# A minibinder for a DUF892 family protein from Verrucomicrobiaceae

Target: MAKELETAYFRKLRTIYSSELQMVGFLADLAEQTADFKFGSSMHGVLRLCSERLEALEKIAVDHEFSPEGDDGEAMERLVTEGRHELRHCARGRSRDVVIADICISLHRFLLPNYRLARNLAERLELSEDASRLEELMDLLEERFPQVSDHPVRRTVFAPAALAV

Starting binder: MTAFRLLFFDWDEFFDIEDDDDDDDDDDDEILREALNELREMGPLLQKLFKSATSSSSLARALALFKSFITFVADVKRFAESIKERRRR

The two are predicted to dock like this:
Amino acid sequence: MAKELETAYFRKLRTIYSSELQMVGFLADLAEQTADFKFGSSMHGVLRLCSERLEALEKIAVDHEFSPEGDDGEAMERLVTEGRHELRHCARGRSRDVVIADICISLHRFLLPNYRLARNLAERLELSEDASRLEELMDLLEERFPQVSDHPVRRTVFAPAALAV
Amino acid sequence: MTAFRLLFFDWDEFFDIEDDDDDDDDDDDEILREALNELREMGPLLQKLFKSATSSSSLARALALFKSFITFVADVKRFAESIKERRRR
């Protein structure tokens, strides 16, 4: 039981890590394509936060002496592919910035339940320090999204993920 | 990391915005200040990522962020210059 839970926990952390790597690479490309300077600046803040979450995941993996790499992250790969396809139909400009923001929201909405599952597994394993770290990453995802939603459309980057848990 | 050090070394020249507190052109100043704060946070992060890059995935992450950082520096500089140009009139 505990070994099966631990294996599931490490596997979920690897899936999240692959997803964040794909997301940061994709969002870095998108940050170069923004038309509005303020929106572009907020996208770079999102990139920095993604990288900080990746560092936190790496630290957890080091503490447990396993590699965070190795998962293909197929779900995020499909989301990134769909996002690129949507952008091919958008002319450069503020309307494209709206599509970029919507894509960014979708990717973050994918991440949050994945972090929640990892946090729940950590709790079942009585890894209270891990669970606390993962809660902090979930909070960071929720708190930093409004900077991206400062786009002229005024959409929030997050749905209230705490209500969905 | 010659390009990285050059960008980091030139911070004072690129971000000469600490002039007067009485300037009420505040939307542009606040936007620029927030962007400059983000650049200040990104520089050390990139240095750390390249120093610790030991796998192909960690290197790819560092390169993607570095490319984005270069573009962002250019955009911030252009925005800051446009503010200075408007104020000389």

All structures here are models, and computation, not experiment, decides whether a swap strengthens, weakens or maintains binding.

## The loop between helices 3 and 4

The first variant, L49->Q + S55->Y, is predicted to impair binding severely relative to the template, the best design so far and for now the starting binder. In the template, L49 on helix 3 only grazes the target's S51, while S55 in the loop hydrogen-bonds to the target's E69. The variant cannot be placed reliably on the target. Tyrosine may be too long to replace serine in that bond, but either swap could be responsible.

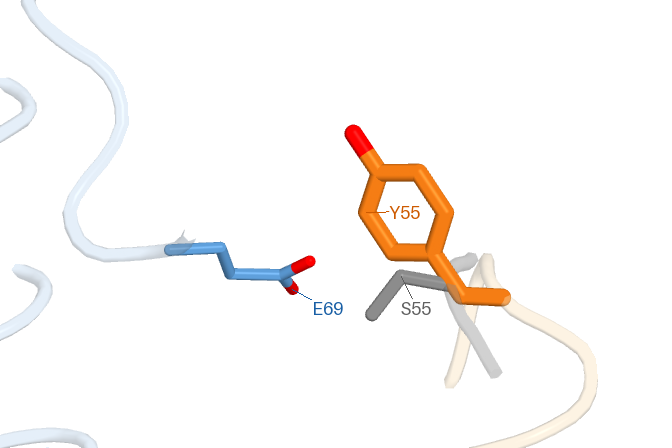
S55->Y near the target's E69, with the variant overlaid on the template's pose, the old side chain in gray, the new one in orange and the target in blue. Here and below, any dashes link polar atoms that lie close in one sampled model; the text follows the consensus of the predictions, so the two can differ.

## Helix 4 and its neighbors

F72->N leaves predicted binding about the same. On helix 4, F72 rests against the target's S41 and H44, whereas the smaller, polar asparagine reaches only H44. The binder shifts, adding contacts from its S57, A64 and S68 to the target's E69, V24 and L47, respectively, while its K67 stops packing against the target's E32. The aromatic ring seems dispensable, though the template keeps it for now.

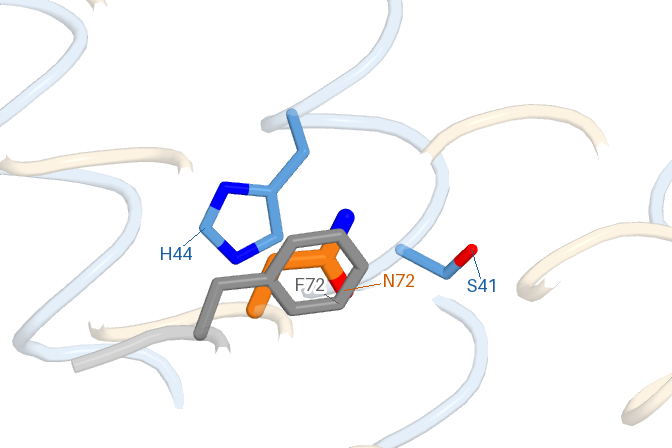
F72->N beside the target's S41 and H44.

With L49->K + L65->R, the design is inferior by the score. K49 forms a salt bridge to the target's E58. On helix 4, L65 had leaned on the target's L47, and the arginine instead touches V24 and hydrogen-bonds to S51. As the pose moves, the binder's S55 and S57 both lose their hydrogen bonds to the target's E69, and its R61 leaves the target's L54. The new polar contacts apparently fail to repay these losses.

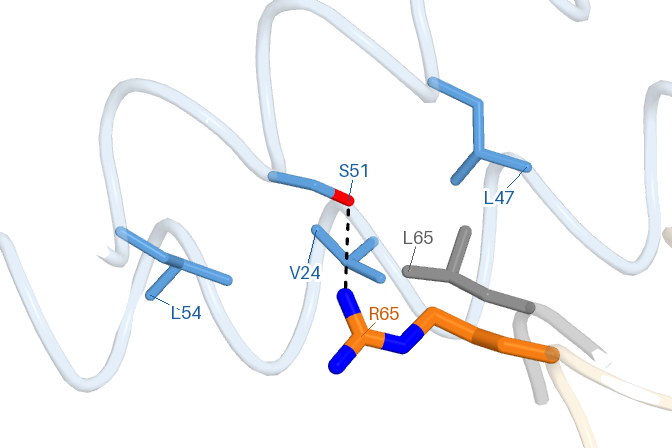
L65->R with the target's V24, L47, S51 and L54.

F72->Y + F79->I is predicted to impair binding sharply. Both swaps are on helix 4, where F72 meets the target's S41 and H44 and F79 meets its F37. No dependable pose emerges. The added hydroxyl might crowd position 72, or isoleucine might cover F37 less well than a ring does, and this pairing cannot tell us which.

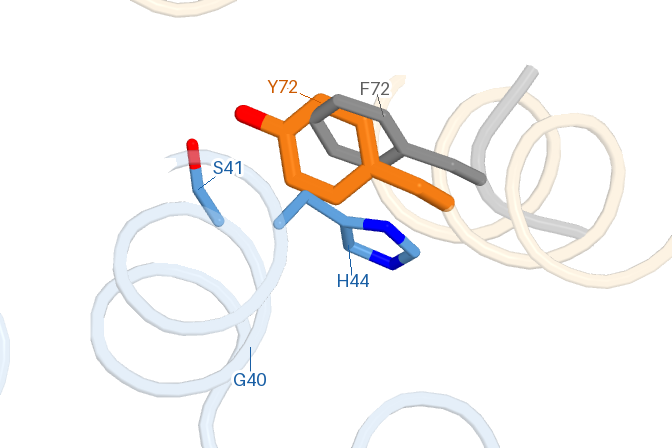
F72->Y, overlaid on the template's pose, with the target's G40, S41 and H44.

F72->L is predicted to improve binding and becomes the new template. Leucine keeps both of phenylalanine's partners, the target's S41 and H44. The binder settles differently: its S57 hydrogen-bonds to the target's Y17, its A64 and S68 reach V24 and L47, and its K67 gives up packing on E32.

Asparagine produced much the same rearrangement with no net gain. A reasonable inference is that a smaller side chain lets helix 4 settle, and that leucine does so while keeping a nonpolar surface against the target.

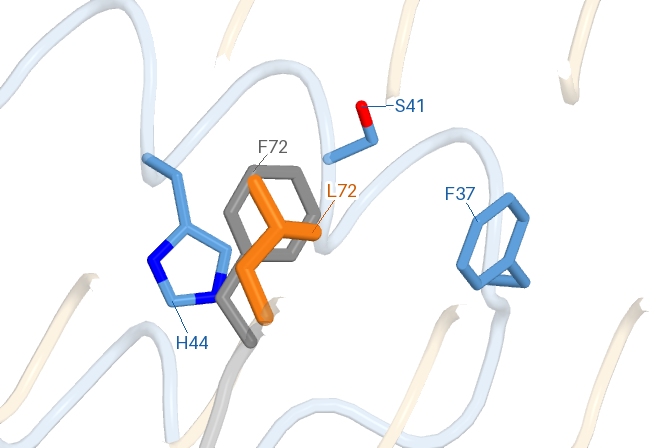
F72->L among the target's F37, S41 and H44.

## The middle of helix 3

L45->E is far inferior by the score. L45 on helix 3 lies against the target's R48 and E52, but the glutamate finds no lasting partner. The pose changes, and the binder's S57 loses its hydrogen bond to the target's Y17. Although R48 might look like an inviting partner for an acid, the target's E52 and E55 are also close and may repel it.

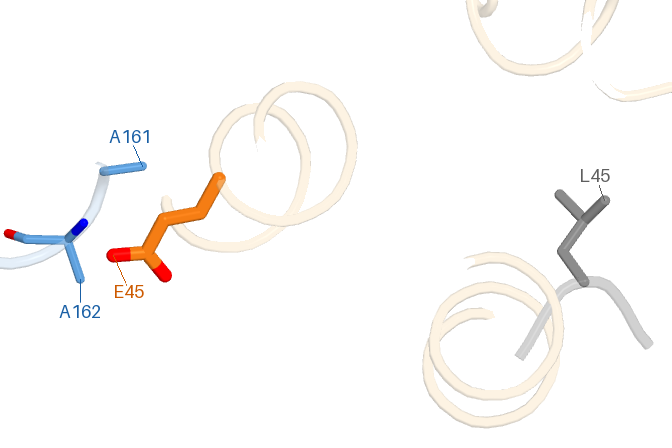
L45->E, with the template overlaid on the new pose and the target's A161 and A162 drawn.

D10->R + L45->A has little effect on predicted binding, so the template stays. Position 10, in an early loop, makes no consistent target contact with either residue. Alanine loses leucine's contacts with the target's R48 and E52, while the binder's E38 and K67 gain packing against R48 and A28. Unless R10 is compensating, this suggests that the trouble with glutamate lay in adding an acid more than in removing leucine.

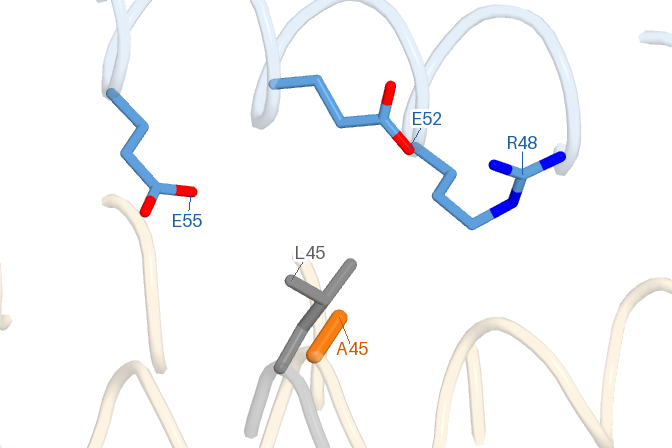
L45->A with the target's R48, E52 and E55.

## The two ends of the binder

K84->Q scores on a par with the template and is not kept. Near the end of helix 4, neither lysine nor glutamine holds on to the target. The pose shifts, but this positive charge appears to matter little.

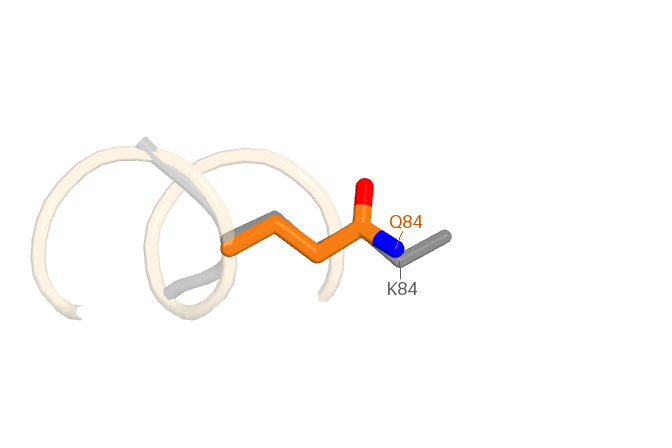
K84->Q, with no target residue near enough to show.

Predicted binding is likewise unchanged by L6->R, which is also set aside. This helix 1 position has no regular target partner before or after. In the shifted pose, the binder's L45 loses touch with the target's R48 and E52, another sign that this packing is optional.

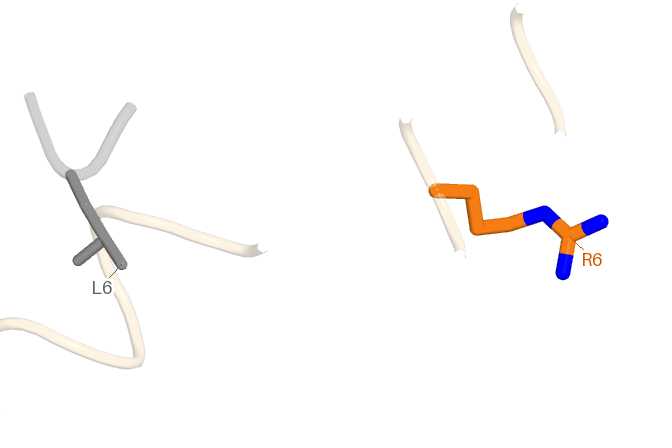
L6->R, with the template overlaid on the new pose and no target residue in range.

## Helix 3 and the helices around it

E41->D is essentially neutral by the score. On helix 3, E41 lies against the target's R48 but also sits near its like-charged E52. The shorter aspartate keeps the R48 contact, adds a salt bridge to it and is no longer close to E52. That looks favorable, and the contacts do not explain why it brings no gain. The template retains E41.

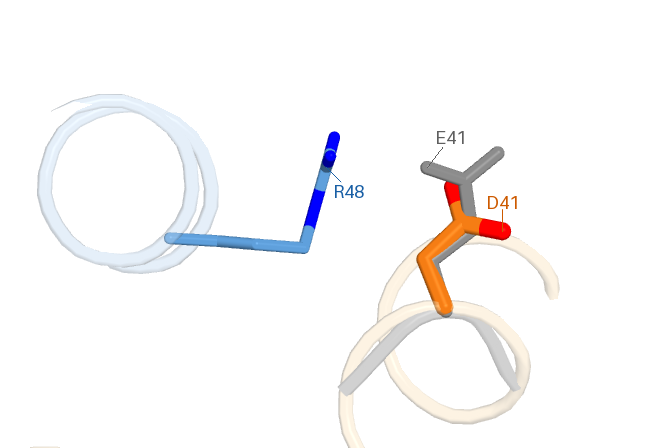
E41->D next to the target's R48.

R5->M + F14->Y makes no real difference to predicted binding and is dropped. These positions, on helices 1 and 2, form no persistent target contacts with the old or new side chains. The pose moves, but removing a charge and adding a hydroxyl outside the interface seem harmless together.

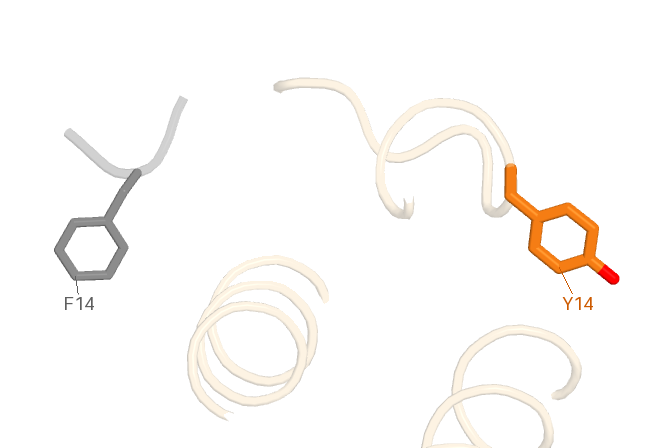
F14->Y, with the template overlaid on the new pose and no target residue close by.

The score puts I31->H level with the template, which keeps its isoleucine. On helix 3, histidine packs against the target's F37 and K38 just as isoleucine does. Elsewhere, the binder's K67 gains the target's A28 and its L72 loses S41. Position 31 seems able to cover this patch with either a branched chain or a polar ring.

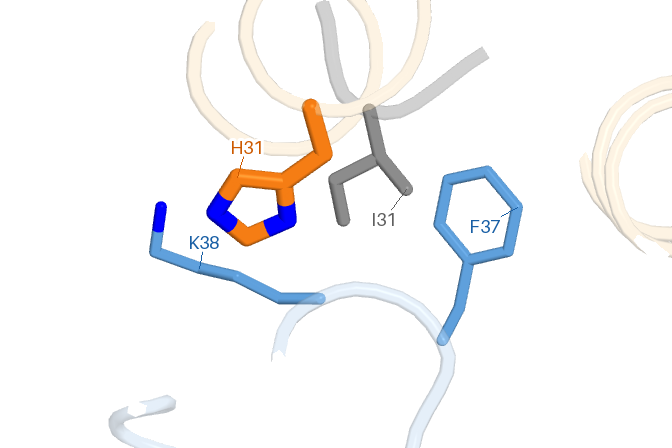
I31->H against the target's F37 and K38.

A3->G + K48->E is predicted to impair binding heavily. A3 on helix 1 has no stable target contact, while K48 on helix 3 forms a salt bridge with the target's E55, despite the target's K59 nearby. The variant has no trustworthy pose. Turning that bridge into a meeting of two acids is the likelier cause, although glycine could also loosen helix 1.

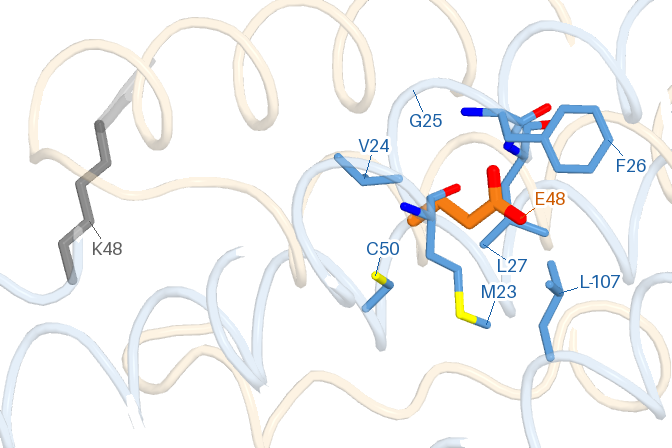
K48->E, overlaid on the template's pose, with the target's M23, V24, G25, F26, L27, C50 and L107.

## The binder's face toward the target's F37, R48 and E69

E41->L + V76->T is superior by the score, and both swaps join F72->L in the template. On helix 3, L41 still lies against the target's R48, now without a negative charge beside E52. On helix 4, threonine is close to valine in shape and preserves the contact with the target's F37. The binder's K67 also picks up the target's A28.

Leucine may suit the nonpolar stem of R48. Relief from E52 alone is a weaker explanation, since aspartate offered that without benefit. Neither swap is tested alone, so the credit belongs to the pair.

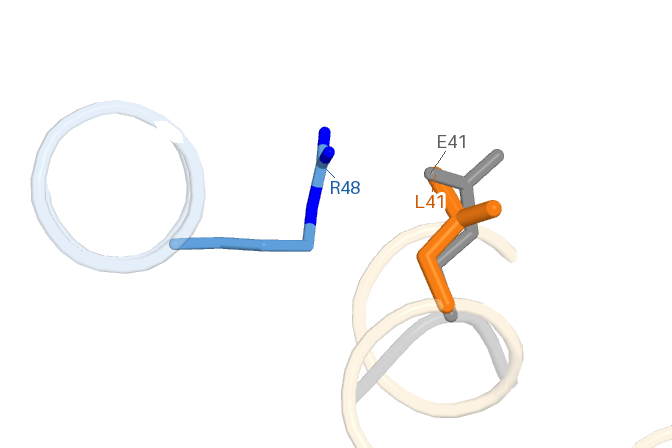
E41->L alongside the target's R48.

A35->L + S57->K is predicted to impair binding. On helix 3, A35 touches the target's F37, whereas the bulkier leucine meets S41. On helix 4, S57 contacts the target's Y17 and hydrogen-bonds to E69, while lysine lies against L21 and E69 without that bond.

The binder gains a salt bridge from its E30 to the target's K38, a backbone hydrogen bond from its E34 to S41, and a contact from its R61 to L21. However, its K67, L72 and T76 lose the target's A28, S41 and F37, respectively. One or both larger side chains may be prying helix 4 from its seat, and the template stands.

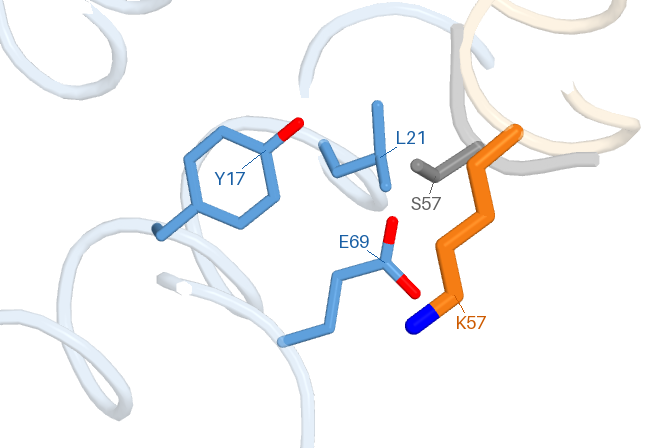
S57->K with the target's Y17, L21 and E69.

## The resulting interface

The best design carries E41->L + F72->L + V76->T. It is far superior to the starting binder by the score, and its interface is modelled with confidence.

Final binder: MTAFRLLFFDWDEFFDIEDDDDDDDDDDDEILREALNELRLMGPLLQKLFKSATSSSSLARALALFKSFITLVADTKRFAESIKERRRR

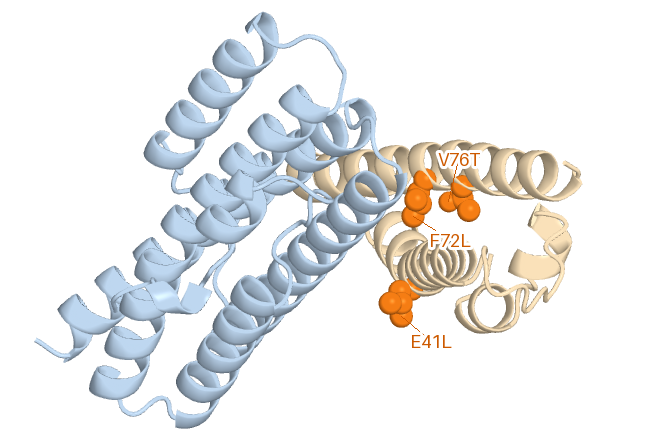
The final complex, with the target in pale blue, the binder in pale orange and the side chains changed from the start as orange spheres.

The predictions favor a binder that presents helices 3 and 4 to this target. The target's F37 is covered by the binder's I31, A35, D75, T76 and F79, with histidine tolerated at 31. Against the target's S41 and H44, position 72 does best with a medium-sized nonpolar leucine. Leucine at 41, adopted together with threonine at 76, rests on the target's R48, while position 45 appears to accept leucine or alanine.

The favored design also matches the target's charges. The binder's E38 pairs with R48 and R144, and its K48, R61 and K67 pair with the target's E55, E58 and D29/E32, respectively. Small hydroxyl side chains at binder positions 55 and 57 hydrogen-bond to the target's E69, and S68 does the same with its H44.

The clearest predicted liability is glutamate at binder position 45. Paired swaps also argue, less conclusively, against an acid at 48, bulk at 35, 55 or 57, glutamine or lysine at 49, arginine at 65, and tyrosine at 72 with isoleucine at 79.